# Designing an antibody Fv against a cold shock domain protein

The target is a cold shock domain-containing protein from Ferruginivarius sediminum.

Target sequence: MREESFASAANDDGGQFASGTVKFYRADKGFGFVTPDDGSGDVYLPSKVLDALGIDRLQKGQRVKLRRRQGAKGPEVEDLRVLAS

Starting Fv, numbered sequentially along each chain: VH: EVQLQQSGPELVRPGASMKISCKASGYTFTNYFMNWVKQSHGKNLEWIGLIYPSANFISYNQKFKGKATLTVDKSSSTAYMELLSLTSEDSAVYYCARWDLDEDDENASEYWGQGTTLTVSS VL: QAVVTQESALTTSPGETVTLTCRSSTGALSDLFTVNWVQEKPDHLFTGLIGGKNKRNPGVPARFSGSLIGDKAALTITGAQTEDEAIYFCALRDPDYAVFGGGTKLTVL

This is the structural model for those sequences.
């Protein structure tokens, strides 16, 4: 498991990150969902989070770390880190 | 096969509330959005809102905020829409519909329930 | 709120090619919305025809195709058949809302 990206994010004074898996991402609509490992329910992933990473899509099954917040329509990803393979 | 089975027709008095059910089968209920649509006068379609059961993600058409409440029961694969403070303007046919949201799922096709007729007596 | 405009009625004949259009009041339909097409037949029978990326739903005949023509979405029926007589709705969708057009009644004579 690679922890270098997690260590870098820990220097950002971020909230708690959880591990998860991309459920799907609709690049044509600019949204998707992540399934956290802790079983707490899927979390909305808006395109602005990917924009901040400089990427325009994620594959179903991609392993990630996520920090979430309560959004207007439910929990949503505030910050995302893509894990190596 | 995917099926959306809605509750039967209702005749209600003004001011009442009522809940329409939409039982899903033939697919993994929590993986797809469930939409609700109003058809007035046998023609005009209005989108009411959607719910994504896996995330409890809910979005409403602003026109229907305060009128409609969307919920799900994951254990029975059933979506619900409750309509409040009914008036004659709420008389319509209401549909649940599953729309295609996953670009990687070529079989995630659009499916509609059979409709639920609501008549609000004056 | 966007207003979605469709032809109210069109008439065609068996074997002809007919194109139904769908236009948003807020401008071009390109990158901001997914356009879906749905068919309504008698007794409130709704069938999804065309989904995102203009994909035909499973079981929908190949004569139905979706496209963009200028600033409009289009549903083309190539070689219309009498059973295609129906009302056709387009819907503009994104993650947090959808808007339907008024529907086009297609008559096949």
């Amino acid at each position: 498991m690679r922890e270098e990206s997690f260590a870098s994010a820990a220097n950002d004074d971020g909230g708690q990150f959880a591990s998860g898996t991309v459920k799907f991402y609709r690049a044509d609509k600019g949204f998707g969902f992540v399934t956290p490992d802790d079983g707490s329910g899927d979390v909305y992933l808006p395109s602005k989070v990917l924009d901040a990473l400089g990427i325009d899509r994620l594959q179903k099954g991609q392993r990630v770390k996520l920090r979430r917040r309560q959004g207007a329509k439910g929990p949503e990803v505030e910050d995302l880190r893509v894990l190596a393979s | 096969e995917v099926q959306l089975q809605q509750s039967g027709p209702e005749l209600v008095r003004p001011g009442a509330s009522m809940k329409i059910s939409c039982k899903a089968s033939g697919y993994t209920f929590t993986n797809y959005f469930m939409n609700w649509v109003k058809q007035s006068h046998g023609k005009n379609l209005e989108w009411i809102g959607l719910i994504y059961p896996s995330a409890n993600f809910i979005s409403y058409n602003q026109k229907f905020k305060g009128k409609a409440t969307l919920t799900v029961d994951k254990s029975s694969s059933t979506a619900y829409m409750e309509l409040l403070s009914l008036t004659s303007e709420d008389s319509a046919v209401y549909y649940c519909a599953r729309w295609d949201l996953d670009e990687d799922d070529e079989n995630a096709s659009e499916y509609w329930g059979q409709g639920t007729t609501l008549t609000v007596s004056s | 709120q966007a207003v979605v405009t469709q032809e109210s009625a069109l008439t065609t004949s068996p074997g002809e090619t007919v194109t139904l259009t769908c236009r948003s009041s807020t401008g071009a339909l390109s990158d901001l919305f997914t356009v879906n097409w749905v068919q309504e037949k008698p007794d409130h029978l709704f069938t999804g025809l065309i989904g995102g990326k203009n994909k035909r739903n499973p079981g929908v005949p190949a004569r139905f195709s979706g496209s963009l023509i200028g600033d409009k979405a289009a549903l083309t029926i190539t070689g219309a058949q009498t059973e295609d007589e129906a009302i056709y709705f387009c819907a503009l969708r994104d993650p947090d809302y959808a808007v339907f057009g008024g529907g086009t009644k297609l008559t096949v004579l």

Every structure and binding effect described here is a computational prediction, not a measurement.

Round 1. VH D102L replaces a CDR-H3 aspartate that rests against target F24 and forms a salt bridge with target K60. Grafting it onto the starting design leaves the predicted grip about the same. Leucine keeps the F24 contact but loses the bridge, and small gains elsewhere may compensate. The starting design remains the template.

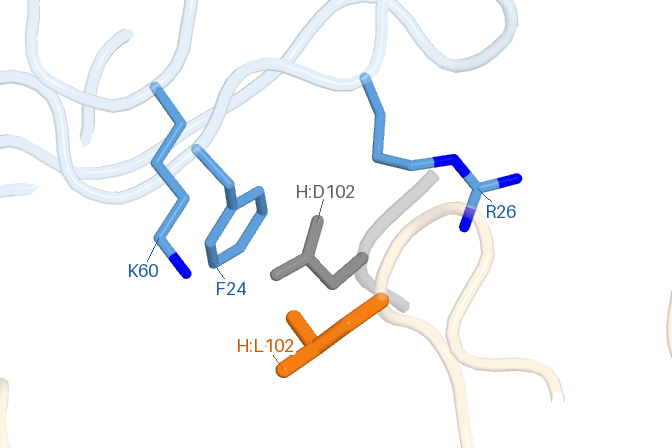
VH D102L near target F24, R26 and K60, with the old side chain in gray, the new one in orange and target residues in blue. Here and below, any dashes link polar atoms that lie close in one sampled model; the text goes by what most predictions agree on, which may be fewer bonds.

Round 2. VL P95I changes a CDR-L3 proline lying against target F31. Placed in the template, it shifts predicted binding strongly for the better. Isoleucine also meets F31, and VL R93 gains a backbone hydrogen bond to target K29. A branched hydrophobic side chain may cover the ring better, or removing proline may let the loop settle. This variant becomes the template.

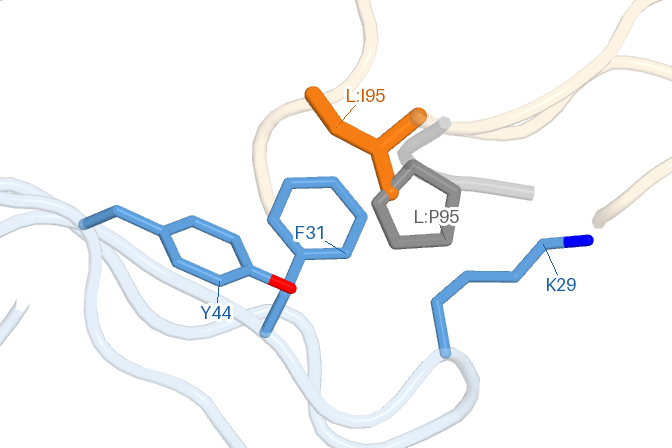
VL P95I with target K29, F31 and Y44.

Round 3. VL L32R puts a positive charge in CDR-L1, where leucine has no lasting contact with the target. If it goes ahead, the template is predicted to be the better binder by far. Arginine only grazes target K29, the Fv sits differently, and the VL R93 bond to K29 disappears. Repulsion between arginine and lysine is a plausible cause. Leucine stays.

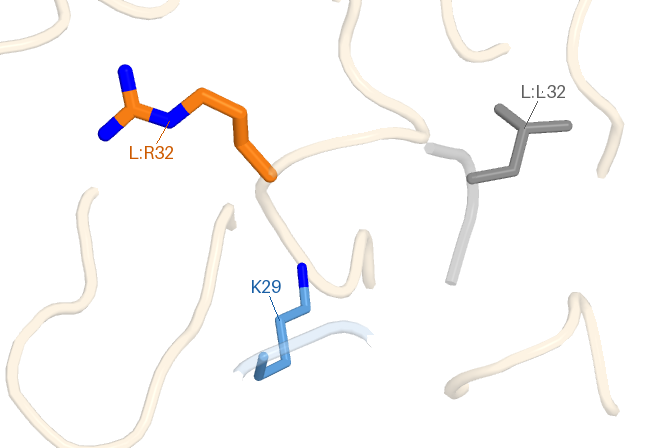
VL L32R near target K29, with the old binder laid onto the new pose.

Round 4. VH D102S returns to the CDR-H3 aspartate, which in the current template touches target F24 without bridging to K60. In this variant, predicted recognition of the target is better. Serine keeps the F24 contact and adds nothing new. Shedding an unpaired charge beside an aromatic ring may help, though leucine brought no gain in the earlier template, so small size or polarity could matter too. The mutation is carried forward.

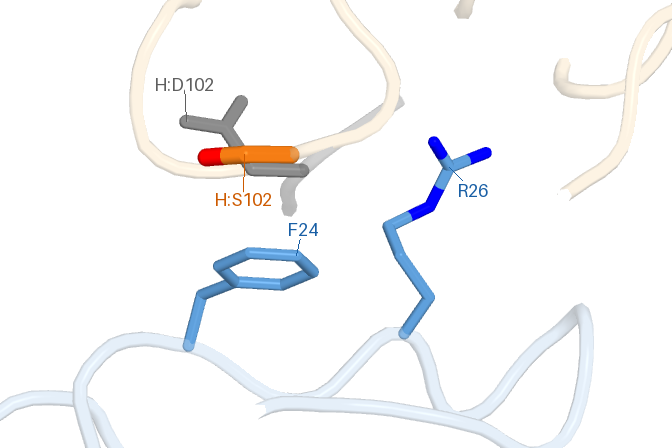
VH D102S with target F24 and R26.

Round 5. VH L101V shortens a CDR-H3 residue whose backbone hydrogen-bonds to target R26. The computed result is much weaker binding. Valine makes no stable contact, the Fv moves, and VH N31 loses its bond to target K23. Since the R26 bond came from the backbone, valine's branching close to the main chain may disturb the loop's shape. The template keeps leucine.

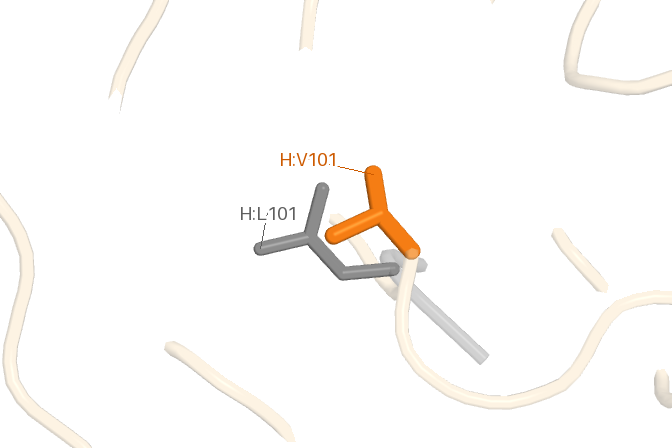
VH L101V, with the old binder laid onto the new pose and no target residue close enough to draw.

Round 6. VH F57W enlarges a CDR-H2 ring nestled against target F33, Y44 and K73. With it, the modelled complex seems more tightly bound. Tryptophan keeps those neighbors and reaches target G74, while the VH T30 backbone bonds to target K23 and VH F33 picks up target F31. The broader ring probably fills this largely aromatic patch more completely. This is the new template.

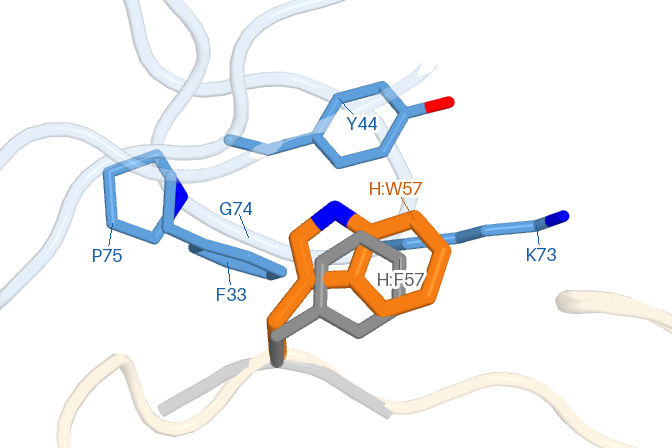
VH F57W among target F33, Y44, K73, G74 and P75.

Round 7. VH S59Q lengthens a CDR-H2 serine that touches target K73. Grafting it onto the template leaves the predicted grip essentially unchanged. Glutamine touches the same lysine without forming a hydrogen bond, so its extra reach seems to buy nothing. Serine is retained.

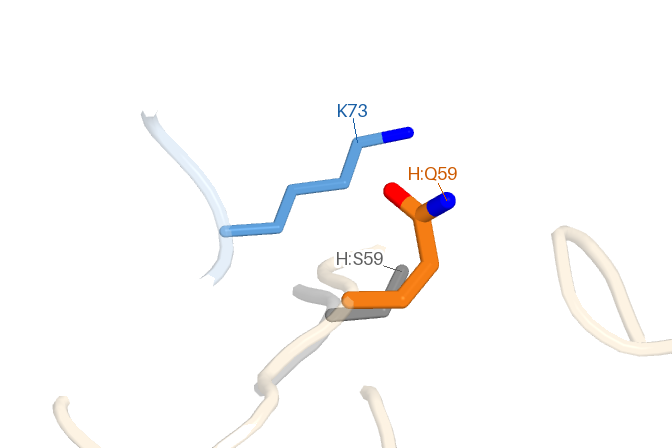
VH S59Q beside target K73.

Round 8. VL D96E extends a CDR-L3 aspartate that now only brushes target K73. Placed in the template, it leaves predicted binding about where it was. Glutamate does form a salt bridge with K73, but such a pair may gain little over the same charges surrounded by water. The mutation is not kept.

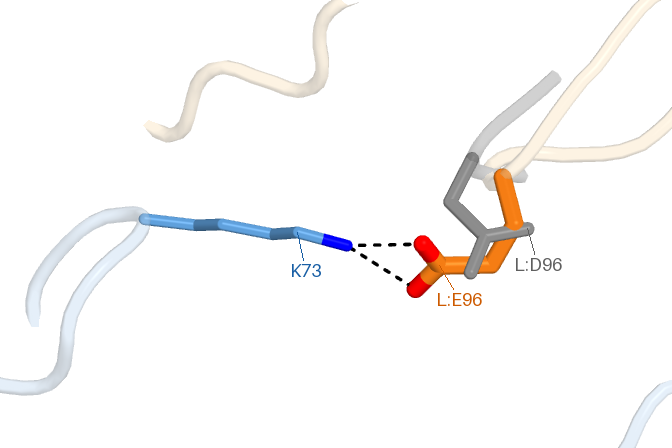
VL D96E beside target K73.

Round 9. VH F33W enlarges the CDR-H1 phenylalanine that sits against target F31 and F33. If it goes ahead, the template is expected to bind far better than the variant. Tryptophan leaves both rings for target F24, the Fv is displaced, and VH T30, N31 and S54 lose their bonds to target K23. This site apparently lacks room for the larger ring, and phenylalanine stays.

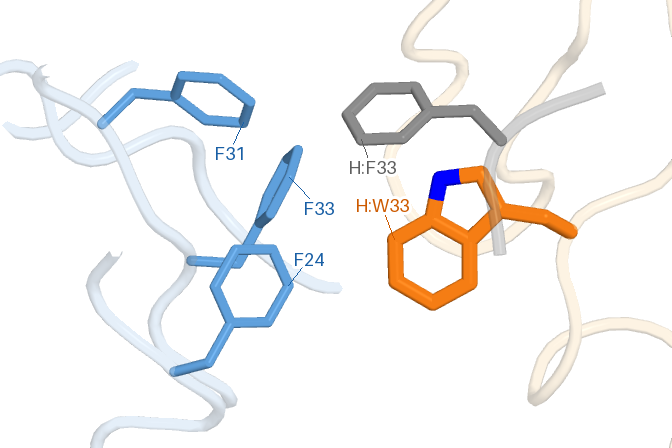
VH F33W with target F24, F31 and F33.

Round 10. VH A55K puts a long, charged side chain in place of a CDR-H2 alanine tucked against target F33 and D42. In this variant, predicted recognition is much poorer. Lysine lies along target S40, G41 and P75 and bonds to the S40 backbone, but forms no salt bridge with D42. The alanine's contacts vanish, as do the VH T30 and S54 bonds to target K23, suggesting that a small residue lets this loop sit close. The template is unchanged.

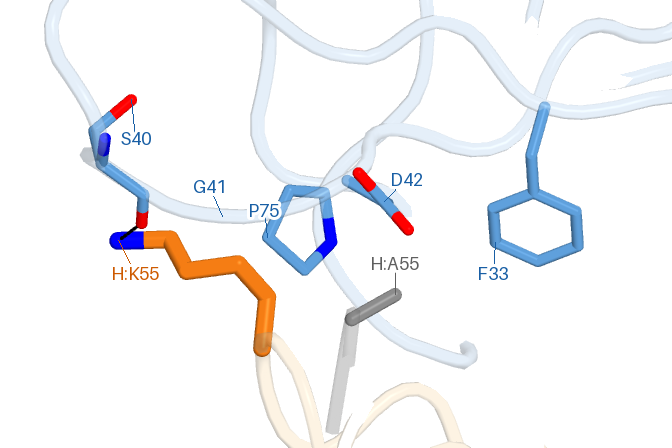
VH A55K with target F33, S40, G41, D42 and P75.

Round 11. VH N31D adds a negative charge to a CDR-H1 position that hydrogen-bonds to target K23. The calculation gives roughly unaltered binding. Aspartate turns the contact into a salt bridge, while VH L101 loses its backbone bond to target R26, and the two effects may cancel. Asparagine stays.

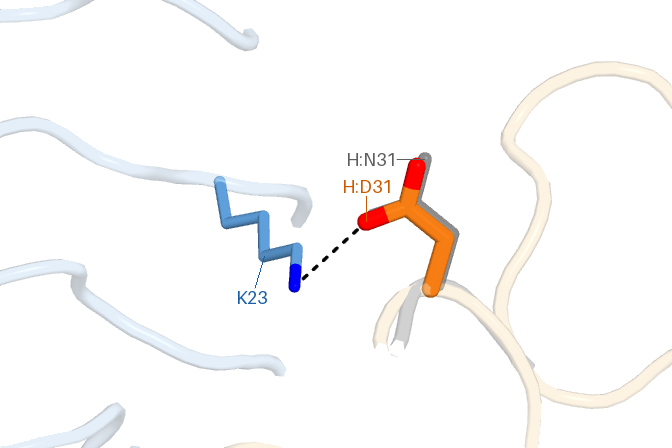
VH N31D beside target K23.

Round 12. VH D100G removes a CDR-H3 side chain that has only a glancing contact with target R26. With it, the modelled complex seems more loosely bound. Glycine holds no contact, the Fv repositions, and VH T30 and N31 let go of target K23. Aspartate may support the loop's shape or attract R26 from a distance, either of which glycine would undo. The mutation is dropped.

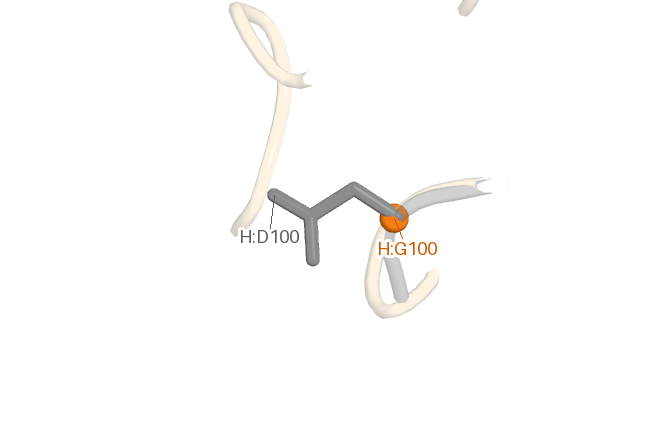
VH D100G, with the old binder laid onto the new pose and no target residue within drawing range.

Round 13. VH D105Q neutralizes a CDR-H3 aspartate with no persistent target contact. Grafting it onto the template makes little difference to the predicted grip. Glutamine finds no partner either, as one might expect outside the interface. The template stands.

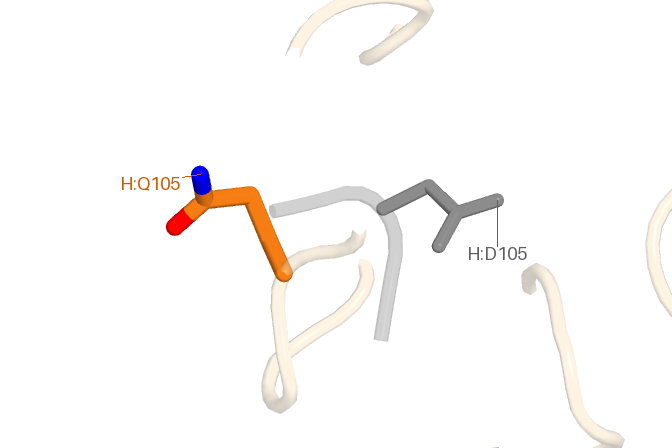
VH D105Q, with the old binder laid onto the new pose and no target residue near enough to show.

Round 14. VH W57Y swaps the CDR-H2 tryptophan touching target F33, Y44, K73 and G74 for tyrosine. Placed in the template, it shifts predicted binding sharply for the worse. Tyrosine keeps target F33 and Y44 and adds F31, but gives up K73 and G74 as the Fv reorients. Phenylalanine reached K73 from this position, so the hydroxyl may be a poor fit, on top of the smaller ring. Tryptophan stays.

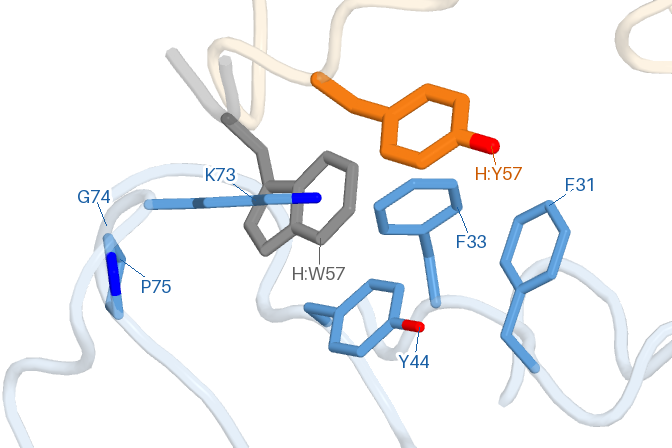
VH W57Y among target F31, F33, Y44, K73, G74 and P75.

Round 15. VH S54N alters a CDR-H2 serine that hydrogen-bonds to target K23 and D42 and also pairs with D42 backbone to backbone. If it goes ahead, the template is predicted to remain the better binder. Asparagine still touches D42 and bonds to its backbone, but loses K23. Serine's short hydroxyl seems better placed to link the two residues, and it is retained.

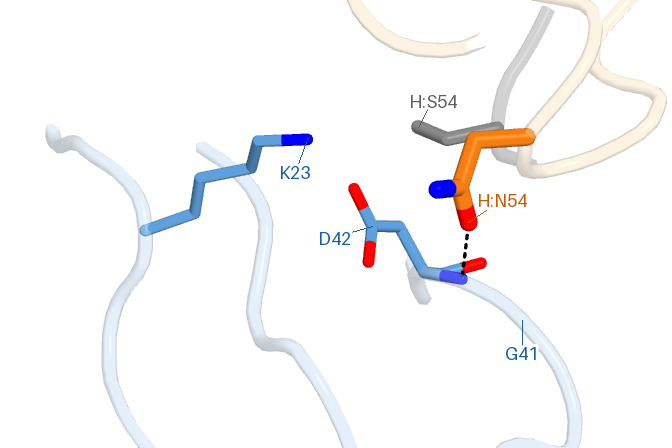
VH S54N with target K23, G41 and D42.

The best design overall comes from round 6 and carries VL P95I, VH D102S and VH F57W. It is predicted to bind far better than the starting Fv, with a confidently modelled interface.

Final Fv: VH: EVQLQQSGPELVRPGASMKISCKASGYTFTNYFMNWVKQSHGKNLEWIGLIYPSANWISYNQKFKGKATLTVDKSSSTAYMELLSLTSEDSAVYYCARWDLSEDDENASEYWGQGTTLTVSS VL: QAVVTQESALTTSPGETVTLTCRSSTGALSDLFTVNWVQEKPDHLFTGLIGGKNKRNPGVPARFSGSLIGDKAALTITGAQTEDEAIYFCALRDIDYAVFGGGTKLTVL

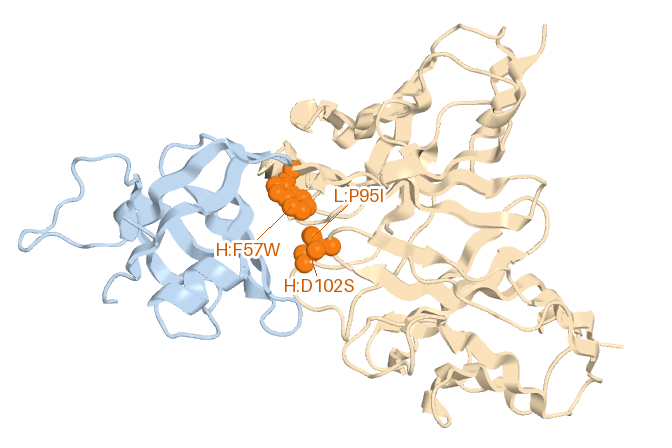
The whole final complex, with the target in pale blue, the binder in pale orange and side chains that differ from the start as orange spheres.

The predictions favor a binder that covers the target's exposed aromatic residues with well-fitted side chains. That means tryptophan at VH 57 against target F33, Y44, K73 and G74, phenylalanine at VH 33 against target F31 and F33, and isoleucine at VL 95 against target F31. Beside target F24, they prefer a small, neutral serine at VH 102.

Hydrogen bonds complete the modelled interface. VH T30, N31, Y52 and S54 gather around target K23, VH S54 also holds target D42, and the backbones of VH I58 and L101 meet target K73 and R26. The models favor keeping VH 54 a serine, VH 55 small, and VH D100 and L101 intact. New salt bridges from VH 31 or VL 96 bring no clear predicted gain. The changes to avoid are extra bulk at VH 33, lysine at VH 55, tyrosine at VH 57, and arginine at VL 32 next to target K29.